Mutating a nanobody against a DUF7718 protein

A phenylalanine projecting from a helix was the landmark of this site, with a stretch of beta strand and an acidic loop nearby. The target was a DUF7718 domain-containing protein from Chloroflexota, possibly just one domain of it, and the binder was a 121-residue nanobody. Every structure and binding outcome here was predicted by computer, not measured.

Target: MSETQFIVYLDEAQRNRYRHWHIWRFGEITGFLIQYEAFINEQWYPVVRYDATHGQPHRDVLHPDGSQSKEMYSYYNNAEVVTIGKQDIFRNWQQYRASFEREMER

Starting nanobody: QVQLQESGGGLVQAGGSLRLSCAASGRTDLAYIMGWYRQAPGKERELVATIYYGGSTKYADSVRGRFTIARDNAKNTVYLQMNSLNPEDTAVYYCNANSLSDEGEGPEEYWGQGTQVTVSS

Folding the sequences together gives this model.
């Protein structure tokens, strides 16, 4: 069994970061959380999360009002969703941030 | 994995310009930072410029205003445009990338072999 966790910043100003955690057991990923976080108005907000809470991998898009939009990845294994989620966050975090900030202005 | 190959180095007169290129292969869409370092004889390797996948940049004070880093994600290439060169810029320039691994082993750092830049007075 091994456990991996780390944070990397996505910009030089360190106002955007990628959080990563997973557990590896018996040749497979049995738990994971990867997350885009944005620093806005002097606090950190989770904006997009991929995890396997309650046994199935999924994506949550988190909104400033406390709601979330969920997409299930039921036909994918955990390792596949970790890969999908890393690519989504790395490529699209600026769009996720912009949408989150627009929603905060409402 | 990411593999890096530099080009564009050479001999140039003071006041001249050079453009360095670093062609990357492998999973470069996970390279969250790429950049250039340099090492002059007898000195430690120092940061020159970095660029994030999304375009934000950082420069060493000694090159600010003279050097420009740019990234072409479609060509998997990072460039360093070096203007107003002076003899103090003489060094081996190394391409660097920091990338997330496919297997979730955490961030990995990659280095090119280096390209020599020599600025004559």
């Amino acid at each position: 069994m091994s456990e991996t966790q780390f944070i990397v910043y996505l910009d030089e100003a360190q106002r955007n970061r990628y959080r990563h955690w997973h557990i590896w057991r018996f040749g497979e990923i049995t738990g994971f959380l990867i997350q885009y976080e944005a620093f806005i108005n002097e606090q950190w907000y989770p904006v997009v999360r991929y995890d396997a809470t309650h046994g199935q991998p999924h994506r949550d898009v988190l909104h400033p009002d406390g709601s979330q939009s969920k997409e299930m990845y039921s036909y994918y294994n955990n390792a596949e969703v970790v890969t999908i989620g890393k690519q989504d966050i790395f490529r699209n975090w600026q769009q996720y941030r912009a949408s989150f900030e627009r929603e905060m202005e409402r | 994995q990411v593999q890096l190959q530099e080009s564009g180095g050479g001999l140039v007169q003071a006041g001249g310009s050079l453009r360095l290129s670093c062609a990357a292969s492998g999973r470069t869409d996970l390279a969250y930072i790429m950049g250039w370092y340099r090492q002059a004889p007898g000195k430690e390797r120092e940061l020159v410029a970095t660029i994030y996948y999304g375009g934000s940049t950082k420069y060493a004070d000694s090159v600010r205003g003279r050097f420009t880093i740019a990234r072409d994600n479609a060509k998997n290439t990072v460039y360093l445009q070096m203007n107003s060169l002076n003899p103090e810029d003489t060094a081996v320039y190394y391409c660097n990338a920091n990338s997330l691994s496919d297997e979730g082993e955490g961030p990995e750092e990659y280095w090119g072999q280096g390209t020599q830049v020599t600025v004559s007075s």

Numbering is sequential along each chain rather than following an antibody scheme. In the starting model, the nanobody's Y32 (CDR1) and Y53 (CDR2) lay against that phenylalanine, target F90. Binder Y52 covered the target loop from L10 to E12, while L100 and P107 in CDR3 rested on target F6 and V8. Each candidate mutated the reference, meaning the best design so far, and was compared with it.

Candidate 1. With G104S, the binder's predicted affinity for the target fell. G104, in CDR3, had only grazed target T4 and H22, and the serine variant could not be placed on the target with confidence. Serine's polar side chain may have suited this spot poorly, though such faint contacts say little about why. The starting design remained the reference.

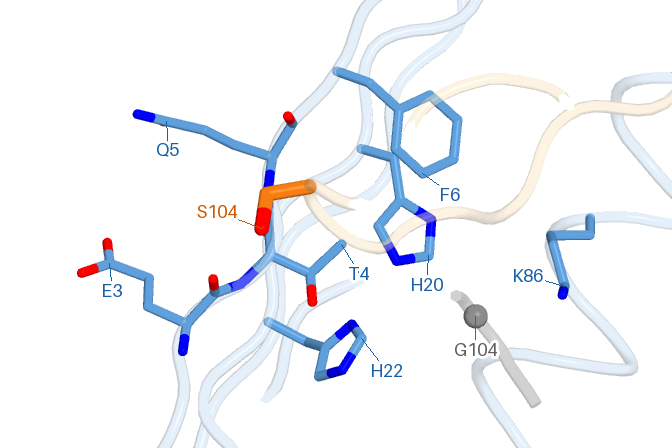
G104S laid onto the earlier pose near target T4, F6, H20 and H22, with the old side chain in gray, the new one in orange and target residues in blue. The close-ups each come from a single predicted structure, whose polar contacts are dashed; the text follows the consensus of the predictions, so the two can differ.

Candidate 2. So, P107V versus the reference: the variant was predicted to bind more weakly. The CDR3 proline had sat against target F6 and V8, whereas the valine version had no reliable docking position. Both side chains are nonpolar, so greasiness alone was apparently not enough here. The mutation was dropped.

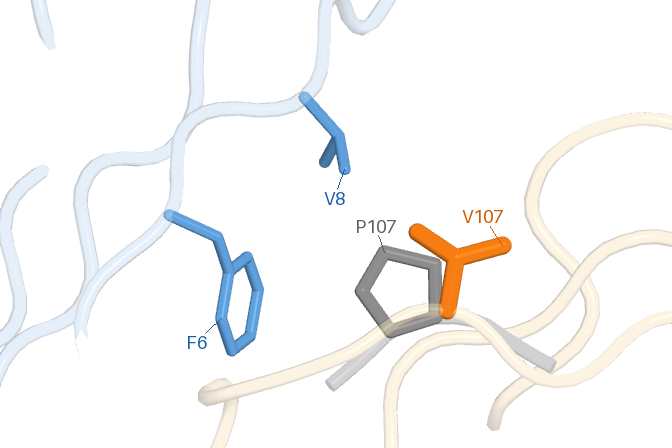
P107V laid onto the earlier pose, with target F6 and V8.

Candidate 3. If I had to sum up the prediction for G54S in a word, it'd be better. This CDR2 glycine had merely brushed target Q94, but serine rested against W93 on the same helix. A small side chain probably filled space beside the tryptophan that glycine had left empty. This became the reference.

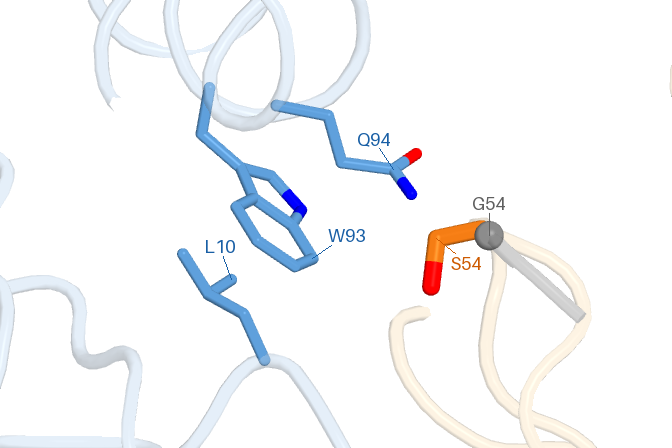
G54S with target L10, W93 and Q94.

Candidate 4. With G104S, now added to the design carrying S54, predicted affinity fell sharply. In this reference, the backbone of G104 made a hydrogen bond to target T4. The variant had no dependable pose, so I could not tell what became of that bond, and glycine stayed.

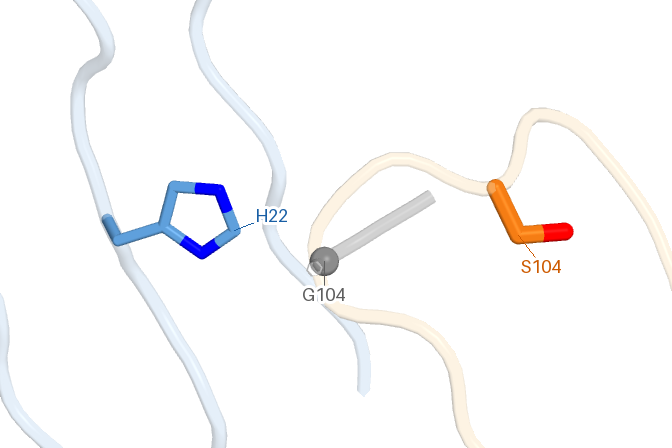
G104S laid onto the earlier pose, beside target H22.

Candidate 5. So, G106L against the reference: the variant was expected to bind far more weakly. G106 in CDR3 had made only glancing contact with target T4 and F6. Leucine might seem a natural partner for a phenylalanine, yet the modelled complex became uncertain. The loop may have lacked room for a side chain or needed a bend that only glycine makes easily. G106 was kept.

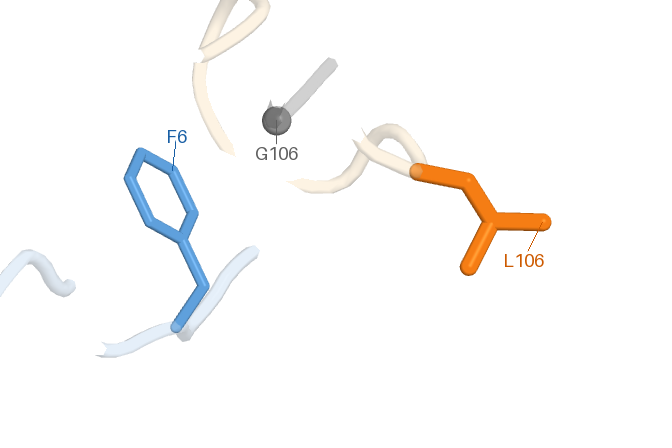
G106L laid onto the earlier pose, next to target F6.

Candidate 6. My verdict on the prediction for S56R would be much worse. The CDR2 serine had hydrogen-bonded to the backbone of target E12, and with arginine no convincing arrangement emerged. A positive charge near an acidic loop sounds attractive, but a long side chain probably could not reproduce serine's short reach to the main chain. The reference stood.

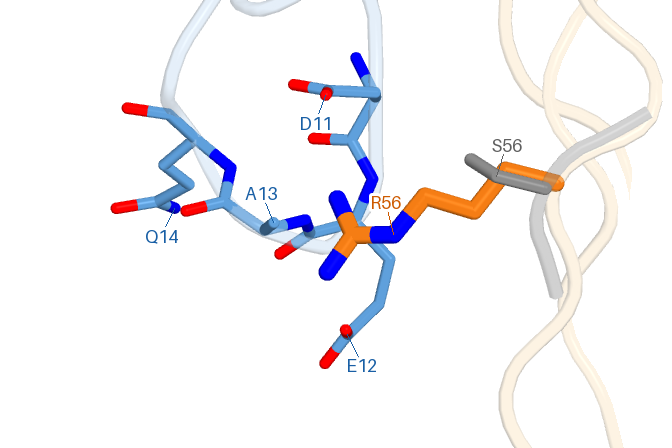
S56R laid onto the earlier pose, with target D11, E12, A13 and Q14.

Candidate 7. With Y53I, predicted affinity rose substantially. The CDR2 tyrosine had leaned on target F90 and R91, while isoleucine nestled between F90 and L10. Next door, binder S54 gained a backbone-to-backbone hydrogen bond with target L10 and a contact with D11. The compact hydrophobic side chain seems to have let CDR2 settle closer to the target loop, so part of the benefit may have come through its neighbor. The reference now carried Y53I/G54S.

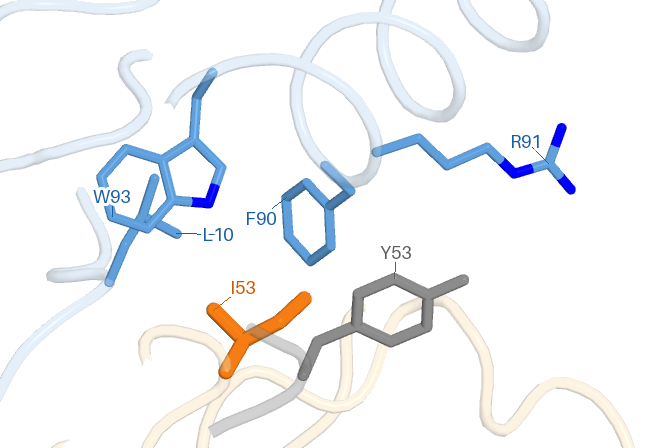
Y53I with target L10, F90, R91 and W93.

Candidate 8. So, G106A versus the new reference: the variant's predicted binding was far weaker. Glycine had just skimmed target F6, and with alanine the binder again lacked a trustworthy placement. Since even a methyl group was poorly tolerated, leucine's bulk was unlikely to be the whole story. A very tight space or a need for glycine's backbone freedom would fit both results. Alanine was discarded.

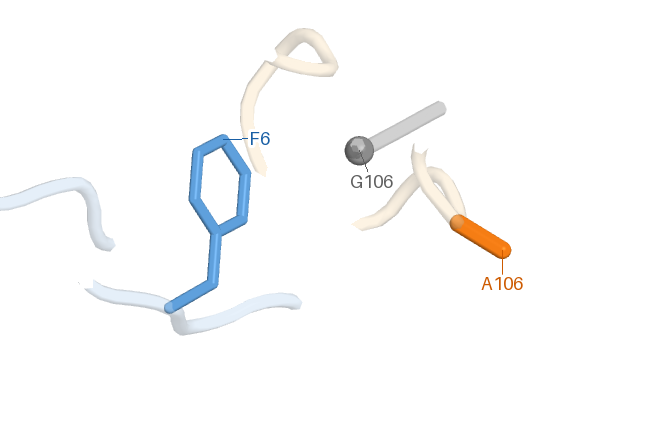
G106A laid onto the earlier pose, next to target F6.

Candidate 9. Summed up briefly, the prediction for G104S on the Y53I/G54S background was much worse. G104 had lain loosely near target T4, H20, H22 and K86, and serine once more left the binding position unresolved. The same direction of change on three backgrounds suggested a local problem with serine that the CDR2 gains could not offset. The reference was unchanged.

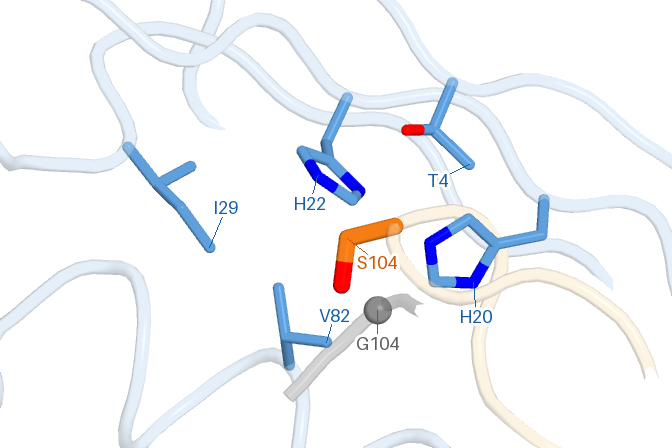
G104S laid onto the earlier pose, among target T4, H20, H22, I29 and V82.

Candidate 10. With A31I, the computed affinity rose. The CDR1 alanine had no consistent contact with the target, and isoleucine only just reached F90. Elsewhere, binder P107 regained a contact with target V8, while binder D29 lost its salt bridge to target R91. A slight repositioning of the nanobody may have helped, but the contacts did not clearly explain the gain. The reference became A31I/Y53I/G54S.

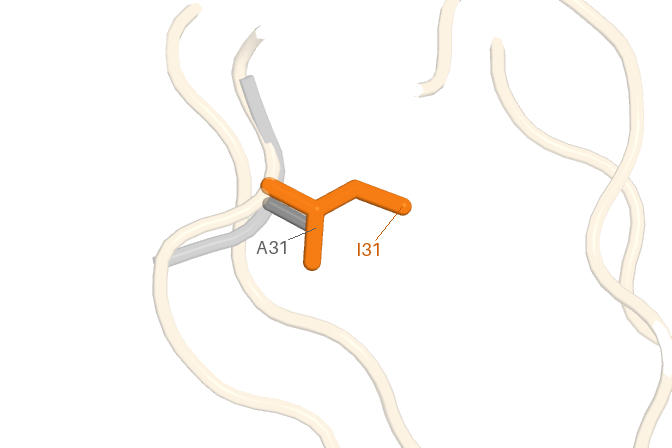
A31I, with no target residue close enough to be drawn.

Candidate 11. So, P107T versus the reference: the two were predicted to bind about equally. Proline had touched target F6 and V8, and threonine kept only F6. The proline ring was therefore not indispensable in this design. Threonine is close to valine in shape, and the contacts did not explain their different results, though they were tried on different backgrounds. Proline stayed.

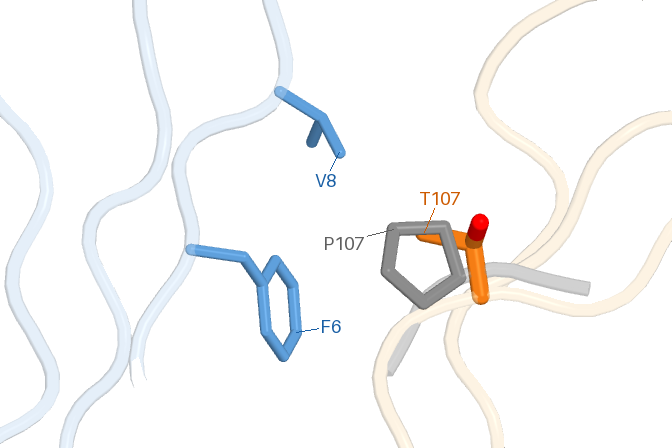
P107T with target F6 and V8.

Candidate 12. In a word, the prediction for D29S was neutral. By now this CDR1 aspartate was hydrogen-bonded to target Q87, and serine made a hydrogen bond to the same residue. Glutamine's amide can pair with either side chain, so the negative charge seemed unnecessary. The reference kept D29.

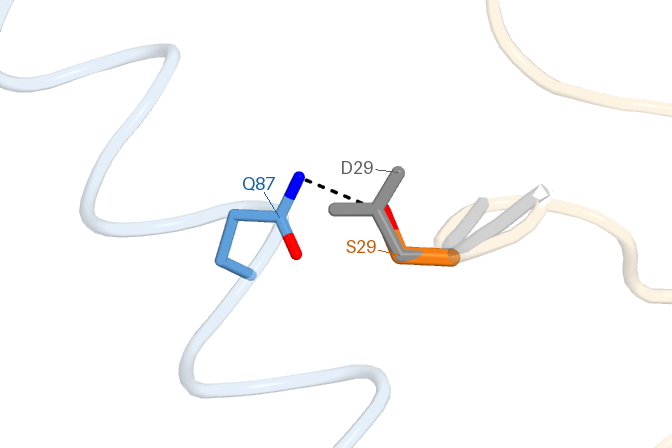
D29S with target Q87.

Candidate 13. With L30Q, predicted affinity fell. The CDR1 leucine had lain against target K86 and F90. Glutamine retained both contacts and added a hydrogen bond to K86, but binder L100 lost its own contact with that lysine. The aromatic ring and the lysine's hydrocarbon stem probably favored a nonpolar neighbor, and the new bond did not appear to compensate. Leucine was retained.

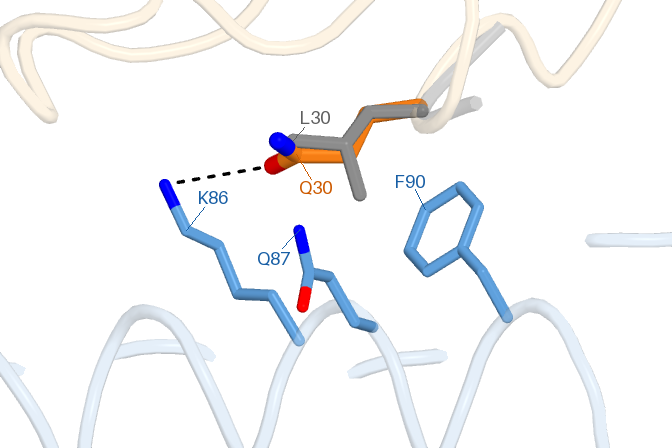
L30Q with target K86, Q87 and F90.

Candidate 14. So, E105I against the reference: predicted binding was much the same. This CDR3 glutamate had grazed target T4, and isoleucine added only fleeting contacts with F6 and H22. A hydrophobic side chain helps most when it is buried, and this one apparently stayed at the rim. It was not carried forward.

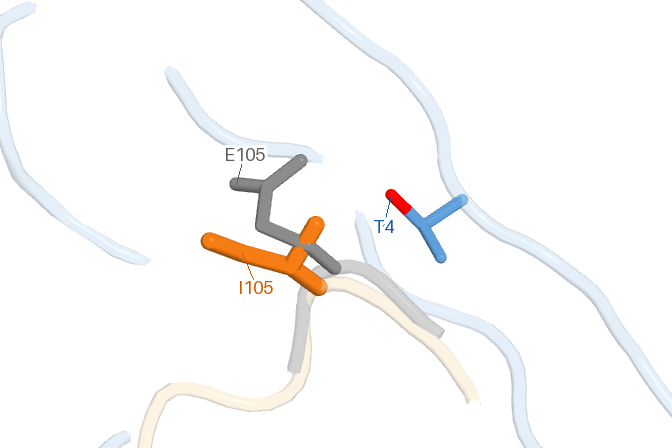
E105I beside target T4.

Candidate 15. If I had to give the prediction for E103F one word, it'd be neutral. The glutamate, also in CDR3, had no lasting target contact. Phenylalanine came lightly within reach of target H22, W24 and K86, probably too loosely for its ring to contribute. The reference held.

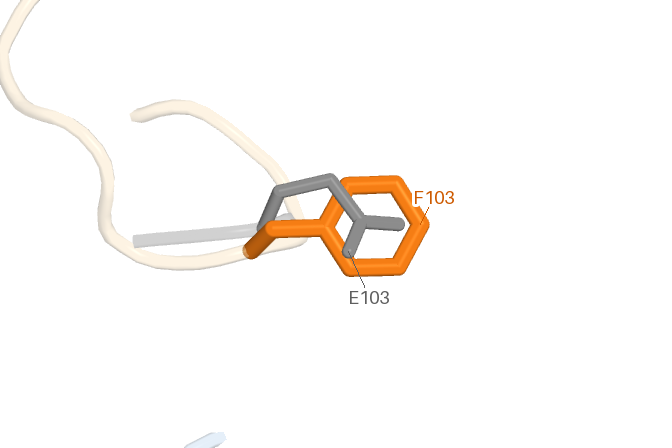
E103F, with no target residue near enough to be drawn.

Candidate 16. With S56Y, predicted affinity dropped steeply. Serine had been making its hydrogen bond to the target's E12 backbone, and the tyrosine variant could not be docked reliably. Tyrosine has a hydroxyl too, but at the far end of a large ring. Together with the arginine result, this suggested that the position needed a short side chain. S56 stayed.

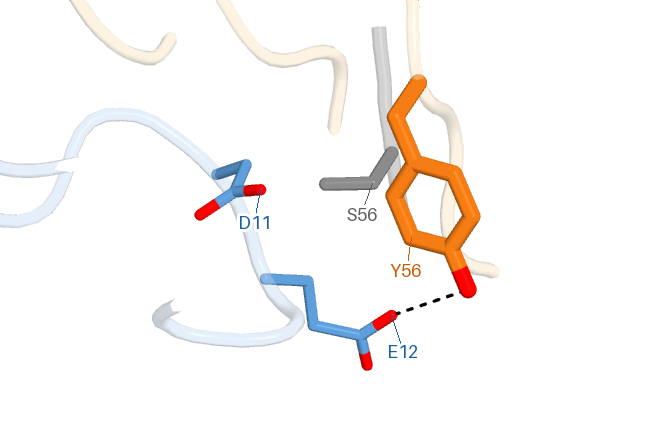
S56Y laid onto the earlier pose, with target D11 and E12.

Candidate 17. So, E105G versus the reference: they were expected to bind about the same. Glutamate had brushed target T4, and glycine brushed T4 and F6, while binder G104 gained a backbone hydrogen bond to target H22. With glutamate, isoleucine and glycine all comparable, this side chain seemed to matter little. The reference kept E105.

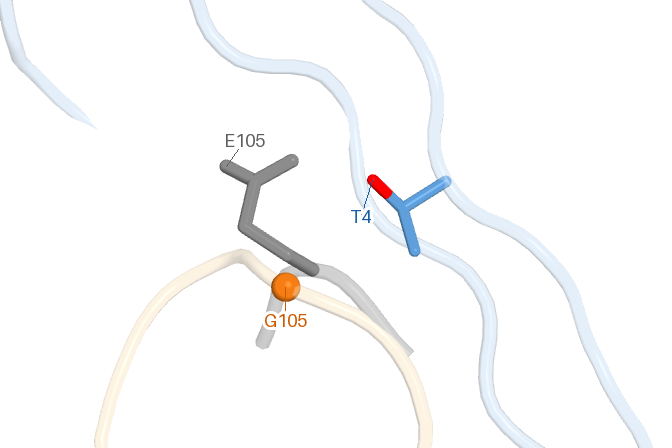
E105G beside target T4.

Candidate 18. My one-word summary of the prediction for E103Y would be neutral. Where glutamate had found no regular partner, tyrosine rested against target A79. That contact lay outside the main patch and may have buried too little surface to count. Like phenylalanine, tyrosine was tolerated but not adopted.

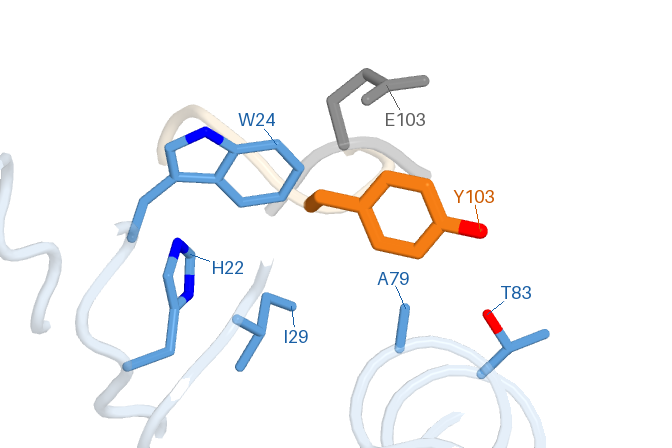
E103Y with target H22, W24, I29, A79 and T83.

Candidate 19. With G104A, predicted affinity stayed about where it was. Glycine had lightly touched target T4 and H22, whereas alanine sat against W24. This position could evidently take a small side chain, at least on this background. Serine's hydroxyl may have been the earlier problem, although serine was never tried alongside I31. The reference remained as it was.

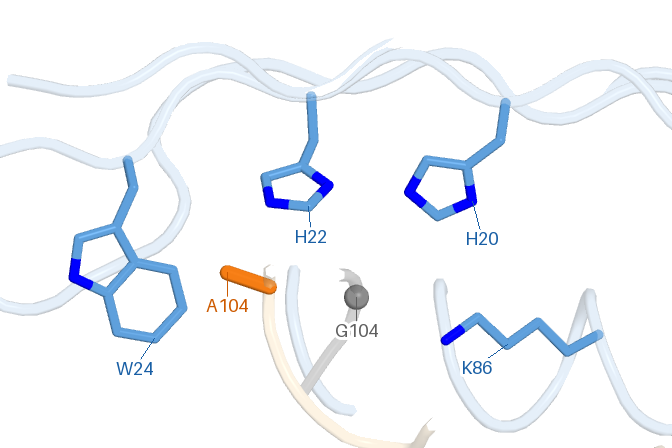
G104A with target H20, H22, W24 and K86.

The best design overall was A31I/Y53I/G54S, with a confidently modelled interface and far stronger predicted binding than the starting nanobody. The largest step came from Y53I, made with S54 already in place.

Final nanobody: QVQLQESGGGLVQAGGSLRLSCAASGRTDLIYIMGWYRQAPGKERELVATIYISGSTKYADSVRGRFTIARDNAKNTVYLQMNSLNPEDTAVYYCNANSLSDEGEGPEEYWGQGTQVTVSS

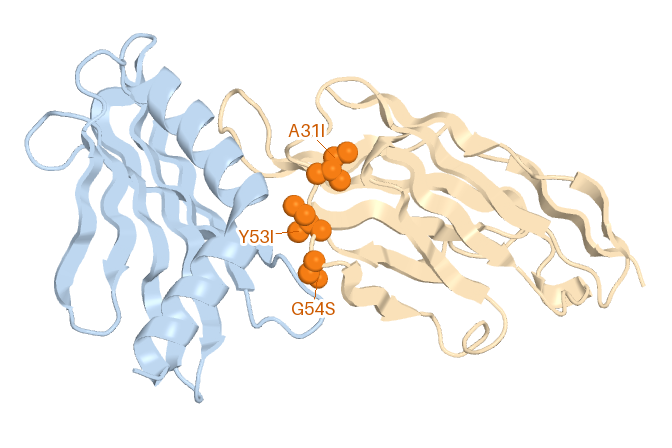
The whole final complex, with the target in pale blue, the binder in pale orange and the side chains that differ from the start as orange spheres.

What did this target want from a binder? Above all, the predictions favored nonpolar cover around target F90, supplied by binder L30, Y32, I53 and L100. Isoleucine was preferred to tyrosine at 53, leucine to glutamine at 30 and, for less clear reasons, isoleucine to alanine at 31. The patch extended to target F6 and V8, covered by binder L100 and P107, and binder S101 made a backbone hydrogen bond to target K86. Y32, Y52, L100 and S101 were never mutated, so their roles rest on modelled contacts alone.

Along the target's L10 to E12 loop, the predictions favored small polar residues beside binder Y52. Binder S54 hydrogen-bonded to the L10 backbone and touched W93, while binder S56 hydrogen-bonded to the E12 backbone. In CDR3 they favored glycine at 106 and glycine or alanine at 104.

The changes to avoid, by these predictions, were bulky residues at 56, even a small side chain at 106, serine at 104, a polar replacement such as glutamine at 30 and, on the starting background at least, valine at 107. Binder positions 29, 103 and 105 accepted the substitutions tried, but none brought a predicted gain.